# Editing a minibinder against an Enterococcus LytTR family DNA-binding domain-containing protein

The target was a LytTR family DNA-binding domain-containing protein from Enterococcus.

Target sequence: MKDSQTEKNQIQKVLNSCHQKTFIDRLPNQRHLSFLMGSRSIRVDISTIYFIETSPTPHKLILYGEDIMYEFYGKMDDLTDEYPELLRVHKSFLINPHQIKSIDYKSRTIIFPEEYSCNFPLVKTKLLKKMFHN

Starting minibinder sequence: MRLEAELDIDGRRVRVELSEEEVAAFYAYAREPDPEAVNRFLVRLARQAARRARREHGFSPEQARKAQFKLFKFLLRELRAARQ

This is the structural model for those sequences.
Amino acid sequence: MKDSQTEKNQIQKVLNSCHQKTFIDRLPNQRHLSFLMGSRSIRVDISTIYFIETSPTPHKLILYGEDIMYEFYGKMDDLTDEYPELLRVHKSFLINPHQIKSIDYKSRTIIFPEEYSCNFPLVKTKLLKKMFHN
Amino acid sequence: MRLEAELDIDGRRVRVELSEEEVAAFYAYAREPDPEAVNRFLVRLARQAARRARREHGFSPEQARKAQFKLFKFLLRELRAARQ
């Protein structure tokens, strides 16, 4: 471990020097999802997000996560394009695959912690099976 | 003091009342200056009340999510009123 740790430290220095901001920004759980709420910018650690859905209020989205809930102005397509860590399973749902607890394929329901759930259309079944069981 | 929300869940009016312990905790947290701590507290409180409402009214999972969100917004309004 001792010699291996010294070599890993040198490798890490090289990686850091090659790491402009792009590589670090692409690492899981190191990225934040950001939005405005009035005069405040809110940053949410993506790893804590269960899913985002369209709000009944026009032009707003609702974010559900670990002891967090936010309603904010945004477009689902914009978030889908900006945050590849999140999976668009429905026109109204953008989910965090790493937070999925289980998937019920008969009812086409994705189950998250804290009893959250959202539905997915039949055409997404093969994708979810491949992703979740692999 | 009592806190009771009237929710519209798929066209039906549903009343959800916070317990005495939940009300006491709510007013204790009304003085908390950290907005993130308040948000986490109100989310947990709304979730607890929504779980109780789900058991009492037989909500579907979608109805329970709607109830939780509406309870959370109700509690935010009550918090702003308590801080005036």

All structures and binding effects were predicted by evaluating computer-generated interfaces, and none was measured.

## 1. R65D

Modeling suggested that, upon R65D, the binder lost much of its affinity for the target. In the starting design, Arg65 of binder helix 3 lay against target Phe51 and Tyr64, formed a salt bridge with Glu53 and hydrogen-bonded to the Ser117 backbone. With aspartate, the binder could not be placed reliably, perhaps because a short, negative side chain was ill-suited to aromatic rings and a neighboring glutamate. The starting design remained the parent, the best design so far and the basis for further edits.

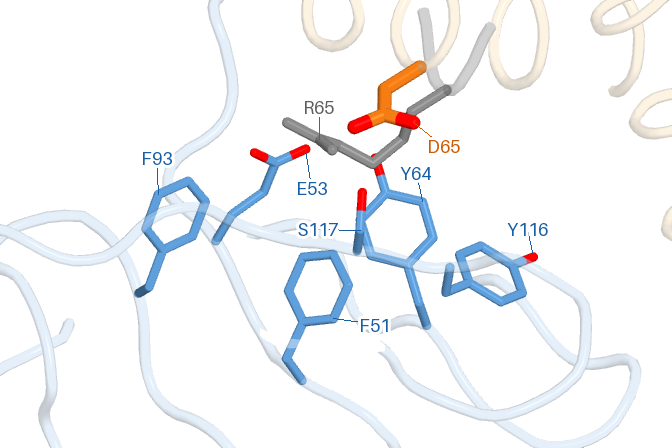
R65D, with the old side chain in gray, the new one in orange, and target Phe51, Glu53, Tyr64, Phe93, Tyr116 and Ser117 in blue. Here and below, any dashes link polar atoms that lie close in one sampled model; the description keeps to bonds found in a majority of the models.

## 2. I9V

Incorporating I9V was predicted to leave affinity essentially unchanged. Neither side chain, on the binder's first strand, touched the target consistently, which probably explained the indifference. Elsewhere, binder Pro35 lost contact with target Arg40. The edit was not kept.

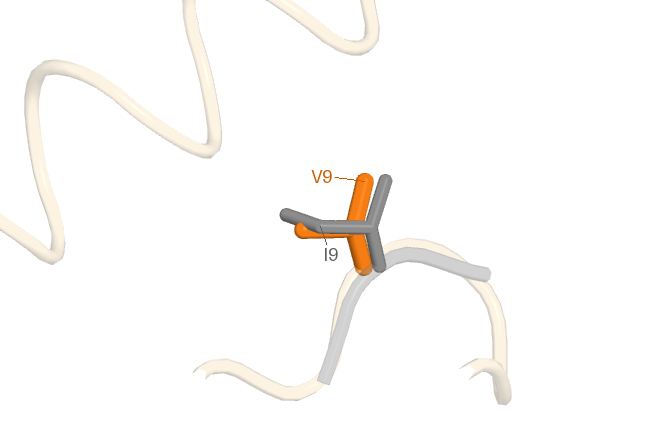
I9V, with no target residue near enough to be drawn.

## 3. F72W

Relative to the parent, F72W was predicted to be beneficial for binding. Phe72, in binder helix 3, had rested on target Met69; tryptophan kept this contact and extended to Tyr70, which also gained a hydrogen bond from binder Glu36. The larger ring may have covered more of this strand's nonpolar surface. This design became the parent.

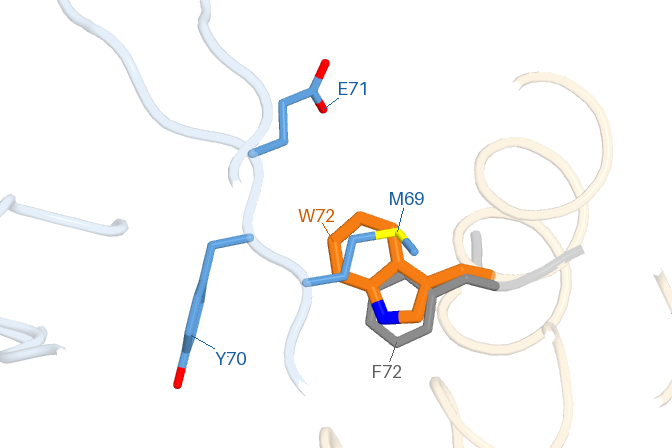
F72W beside target Met69, Tyr70 and Glu71.

## 4. A64Y

Upon A64Y, the modeled binder gained affinity for the target. Ala64, in binder helix 3, had made no lasting contact, whereas tyrosine grazed the target loop at Glu114 and Glu115. Binder Gln68 meanwhile lost its packing against target Met69. Greater reach may have helped, although such faint contacts explained little by themselves. The edit was carried forward.

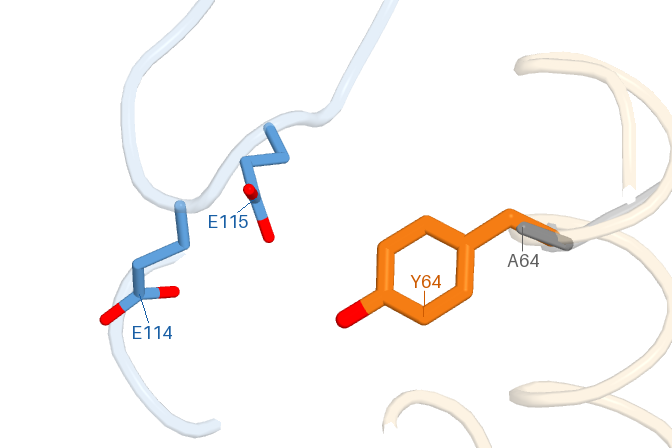
A64Y beside target Glu114 and Glu115.

## 5. Q68A

Introducing Q68A was expected to boost affinity. Gln68, in binder helix 3, had leaned against and hydrogen-bonded to target Tyr116, while alanine only brushed Met69 and Tyr116. A wider change occurred in helix 2, where binder Arg47 gave up its salt bridges with target Asp67 and Glu114, hydrogen-bonded to the backbone of Gly65 and Ile68, and settled against Met69. Trimming the glutamine plausibly made room for this arrangement. The parent now carried F72W, A64Y and Q68A.

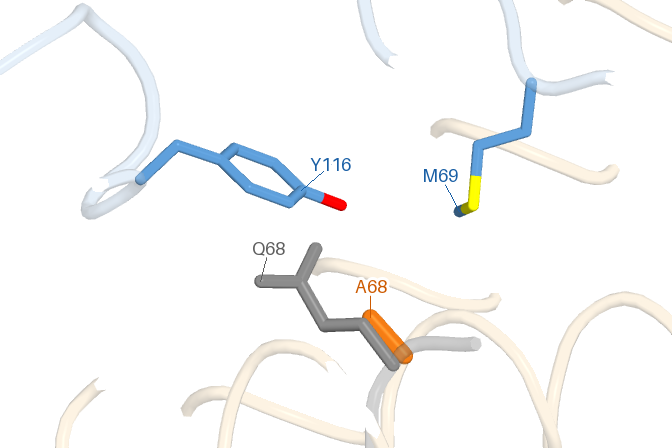
Q68A beside target Met69 and Tyr116.

## 6. R65H

R65H was likely detrimental to binding, according to the prediction. Like the parent's Arg65, histidine touched target Phe51, Tyr64 and Tyr116, but it lost the packing and salt bridge with Glu53 and the hydrogen bond to the Ser117 backbone. These losses need not have been the cause, since a small polar ring might simply have suited the aromatic patch poorly. Arginine was retained.

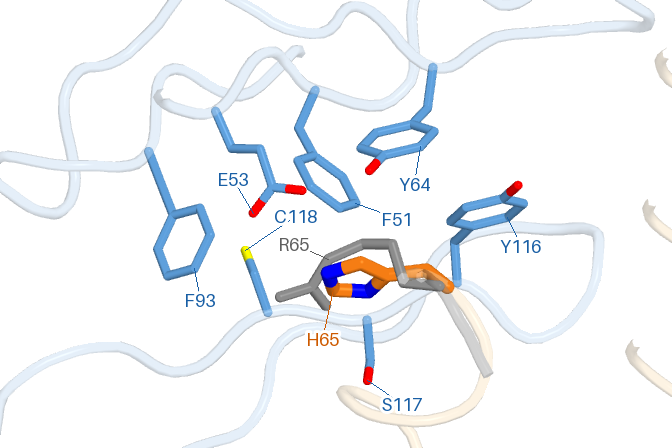
R65H among target Phe51, Glu53, Tyr64, Phe93, Tyr116, Ser117 and Cys118.

## 7. Y64I

Modeling indicated that the binder lost affinity upon Y64I. In the current parent, binder Tyr64 hydrogen-bonded to the backbone of target Glu114 and lay across Glu115 and Tyr116. Isoleucine, apparently too short, made no persistent contact. Binder Arg47 regained its salt bridge with target Glu114, but binder Arg51 and Phe69 lost their packing against target Glu115 and Met69, respectively. The edit was discarded.

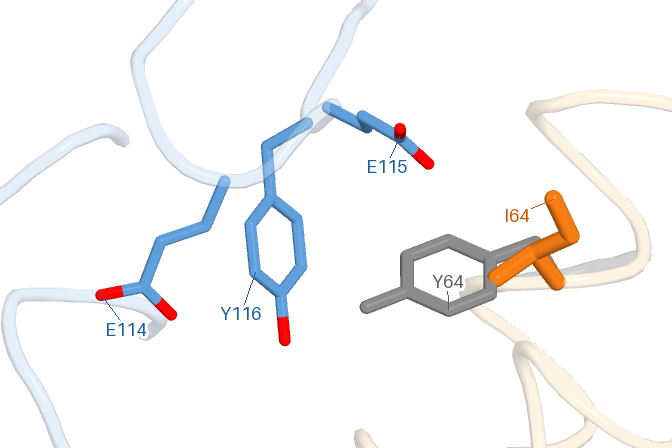
Y64I beside target Glu114, Glu115 and Tyr116.

## 8. R40H

Incorporating R40H was not expected to alter affinity appreciably. Both arginine and histidine at this position in binder helix 2 rested against target Asp67, suggesting that the contact did not depend on a full positive charge. The parent was unchanged.

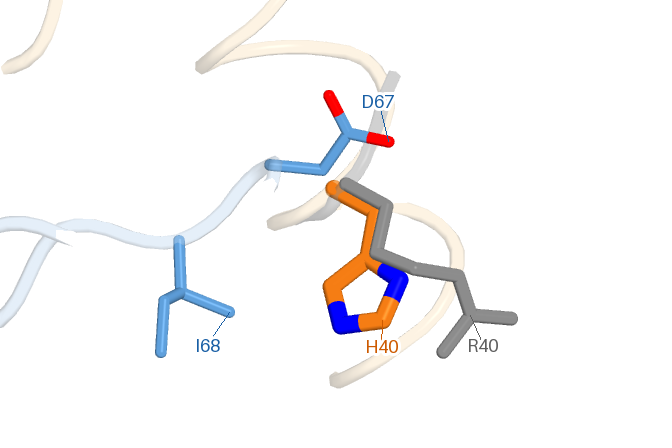
R40H beside target Asp67 and Ile68.

## 9. Y64W

Compared with the parent, Y64W was predicted to be neutral for binding. Tryptophan stayed against target Tyr116 but lacked tyrosine's hydrogen bond to the Glu114 backbone and its contact with Glu115. Binder Arg47 and Arg51 gained salt bridges with target Glu114 and Glu115, respectively. These may have compensated, or a large ring reaching Tyr116 may have been sufficient. Tyrosine was kept.

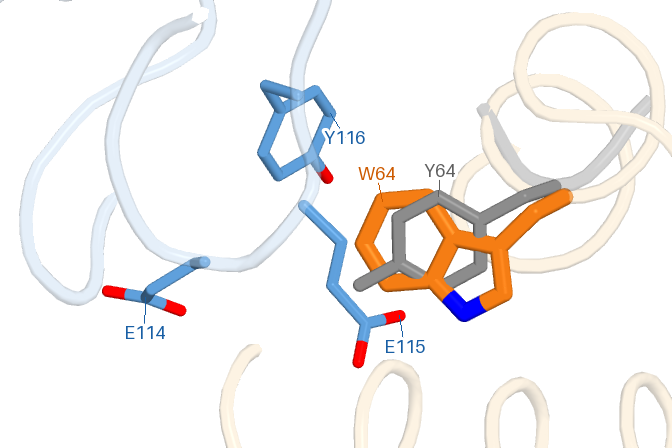
Y64W beside target Glu114, Glu115 and Tyr116.

## 10. Y64V

Upon Y64V, the binder's computed affinity fell. Like isoleucine, valine made none of tyrosine's contacts with target Glu114, Glu115 and Tyr116, and binder Arg47 again paired with Glu114. Packing was also lost between binder Arg65 and target Glu53, and between binder Phe69 and target Met69. Position 64 thus appeared to need an aromatic side chain's reach, and the parent stood.

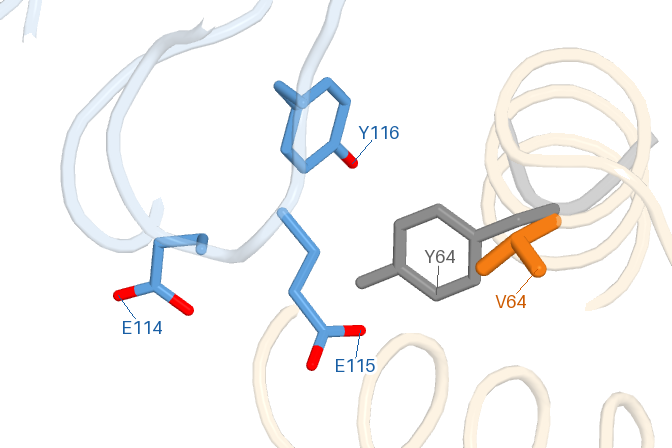
Y64V beside target Glu114, Glu115 and Tyr116.

## 11. V43R

Introducing V43R was predicted to reduce affinity sharply. Val43, in binder helix 2, had nestled against target Asp67, Ile68 and Met69; with arginine, modeling found no dependable bound arrangement. Despite the nearby aspartate, the site probably had too little room for a long, charged side chain. The edit was rejected.

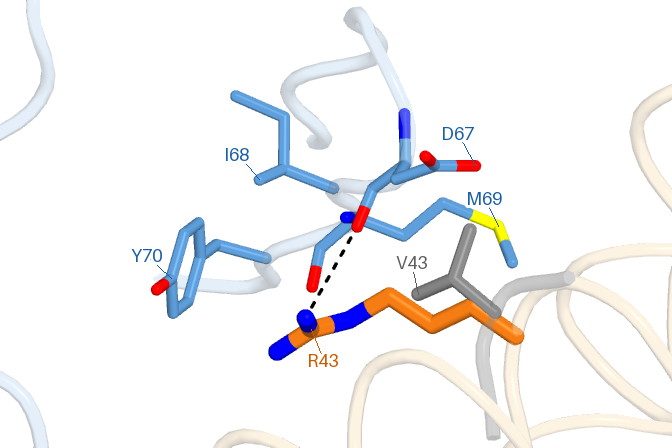
V43R beside target Asp67, Ile68, Met69 and Tyr70.

## 12. V43F

V43F was predicted to be strongly detrimental relative to the parent. Phenylalanine kept valine's contacts with target Asp67, Ile68 and Met69 and added Tyr116, while binder Arg40 gained contact with target Ile68. However, binder Arg47 lost its hydrogen bonds to the target Gly65 and Ile68 backbone and its packing against Met69, returning to a salt bridge with Asp67. The ring seemed to crowd Arg47 out, implying that nonpolar character could not make up for excess bulk. Valine was retained.

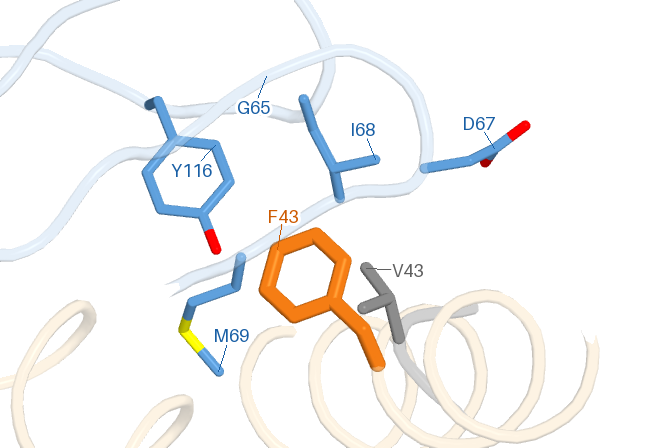
V43F among target Gly65, Asp67, Ile68, Met69 and Tyr116.

## 13. N39Y

Modeling suggested that, upon N39Y, the binder retained its affinity. In the parent, Asn39 of binder helix 2 only skimmed target Asp67, Met69 and Tyr70. Tyrosine lay against Ile68 and Tyr70 and hydrogen-bonded to the Met69 backbone. Binder Trp72 and Arg65, however, lost their packing against target Tyr70 and Glu53, respectively, so gains and losses may have canceled. The edit was not adopted.

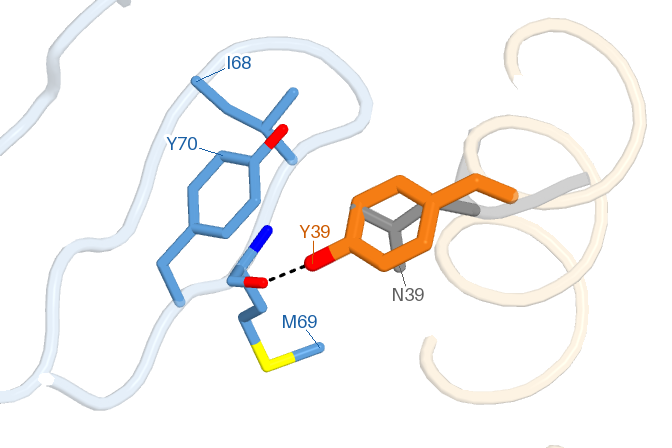
N39Y beside target Ile68, Met69 and Tyr70.

## 14. N39Q

Incorporating N39Q was expected to make little difference to affinity. The longer amide replaced asparagine's glancing contacts with a hydrogen bond to target Tyr70, and binder Arg65 reached target Phe93. In exchange, binder Val43 lost its packing against target Met69, and binder Trp72 again left Tyr70. Larger residues at position 39 thus seemed to compete with Trp72 for that tyrosine. Asparagine stayed.

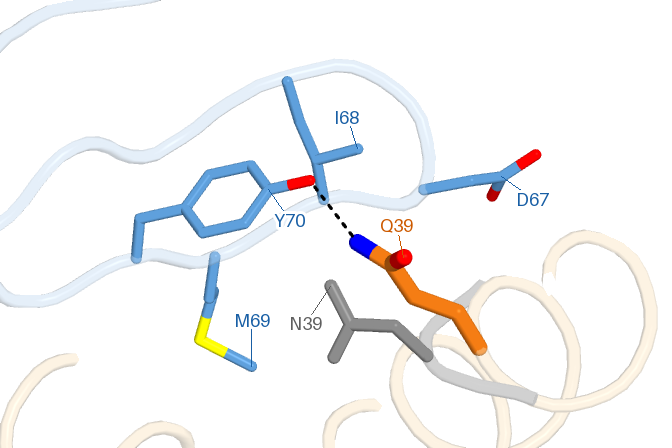
N39Q beside target Asp67, Ile68, Met69 and Tyr70.

## 15. R65Y

R65Y was likely neutral for binding, by the same computed comparison. Tyrosine reproduced arginine's packing against target Phe51, Glu53, Tyr64 and Tyr116. A hydrogen bond to Glu53 replaced the salt bridge, and the bond to the Ser117 backbone disappeared. Positive charge therefore appeared dispensable here. The parent kept Arg65.

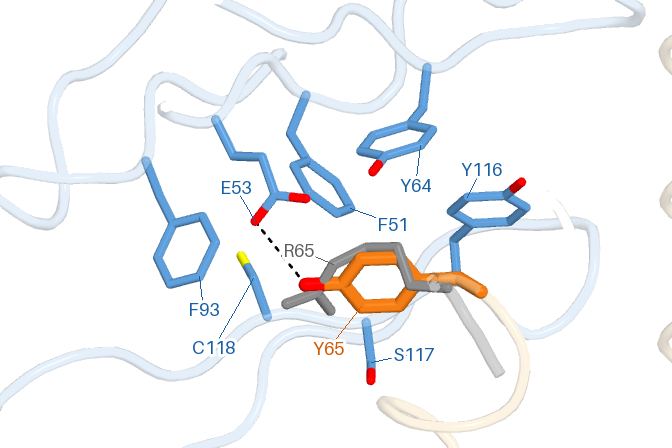
R65Y among target Phe51, Glu53, Tyr64, Phe93, Tyr116, Ser117 and Cys118.

## 16. R65I

Upon R65I, the modeled binder held roughly the parent's affinity. Isoleucine touched only target Tyr64 and Tyr116, giving up Phe51 and arginine's polar bonds to Glu53 and Ser117. Nonpolar packing against the tyrosines may have sufficed, although the contacts did not explain why isoleucine fared better than histidine. The edit was not carried forward.

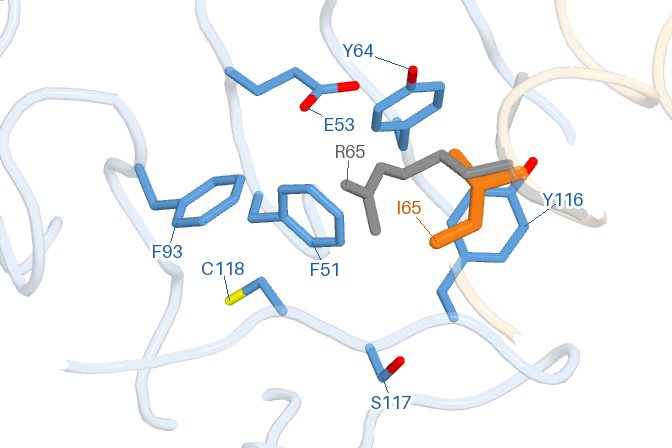
R65I among target Phe51, Glu53, Tyr64, Phe93, Tyr116, Ser117 and Cys118.

## 17. W72Y

Introducing W72Y was predicted to leave affinity about the same. Tyrosine kept tryptophan's contact with target Met69 but not with Tyr70. Binder Ala68 gained packing against Met69 as binder Arg47 lost it, and the salt bridge between binder Lys73 and target Glu71 disappeared. Reaching Tyr70 was apparently not essential, leaving tryptophan's earlier advantage over phenylalanine only partly explained. Tryptophan remained.

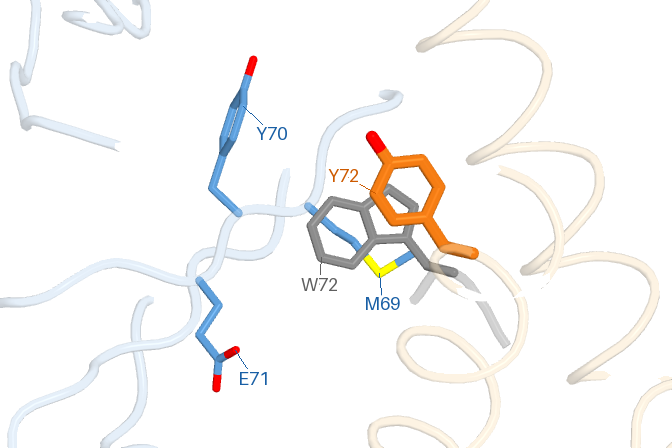
W72Y beside target Met69, Tyr70 and Glu71.

## 18. R47K

Relative to the parent, R47K was predicted to be detrimental to binding. Binder Arg47 had hydrogen-bonded to target Tyr116 and the backbone of Gly65 and Ile68, while lying against Met69 and Tyr116. Lysine kept the Gly65 bond and the Tyr116 packing, lost the rest, and formed a salt bridge with Glu114. Binder Arg40 also lost contact with target Asp67, and binder Arg51 lost its Glu114 salt bridge and Glu115 packing. Because the charge was conserved, arginine's broad, hydrogen-bonding guanidinium group probably made the difference. The edit was discarded.

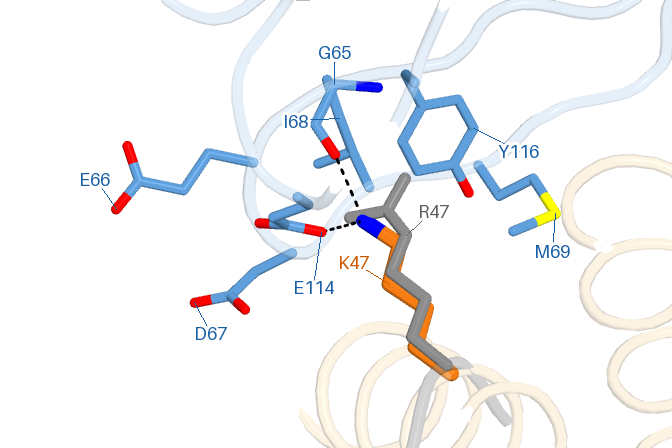
R47K among target Gly65, Glu66, Asp67, Ile68, Met69, Glu114 and Tyr116.

## What the predictions favored

The best design overall was design 5, which combined F72W, A64Y and Q68A. Its interface was modeled with confidence, and it was predicted to bind far better than the starting design.

Final sequence: MRLEAELDIDGRRVRVELSEEEVAAFYAYAREPDPEAVNRFLVRLARQAARRARREHGFSPEQYRKAAFKLWKFLLRELRAARQ

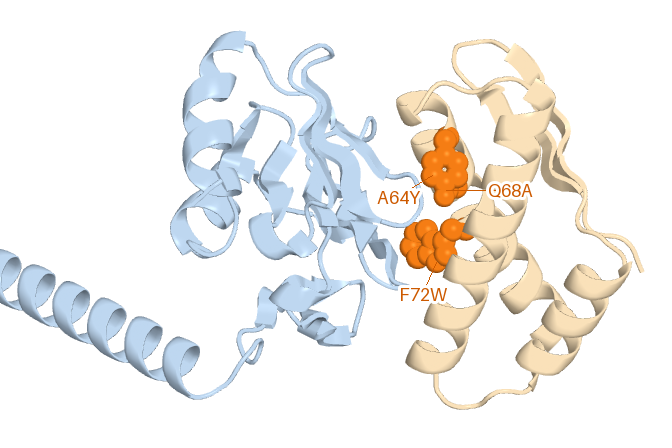
The final complex, with the target in pale blue, the binder in pale orange and the side chains that differ from the start as orange spheres.

Binder helices 2 and 3 carried the interface, around target Met69 and Tyr116. At its center, the predictions favored a compact valine at binder position 43, arginine at 47 to bond with the target backbone, and alanine at 68, which apparently left that arginine room. They favored a large aromatic residue at 64, tyrosine or tryptophan, to reach target Tyr116, and either of the same residues at 72 to cover Met69. Position 65 accepted arginine, tyrosine or isoleucine against the target's aromatic patch.

Binder Phe69 rested on target Ile62, Met69 and Glu71, and binder Arg44, Arg51, Arg54 and Lys73 formed salt bridges with target Asp67, Glu114, Glu115 and Glu71, respectively, although none of these positions was varied. The edits tried at binder positions 9, 39 and 40 mattered little.

The predictions argued most strongly against bulky side chains at binder position 43 and aspartate at 65. They also disfavored histidine at 65, short branched side chains at 64 and lysine at 47. Although the target surface was acidic, they favored good fit over charge pairing alone.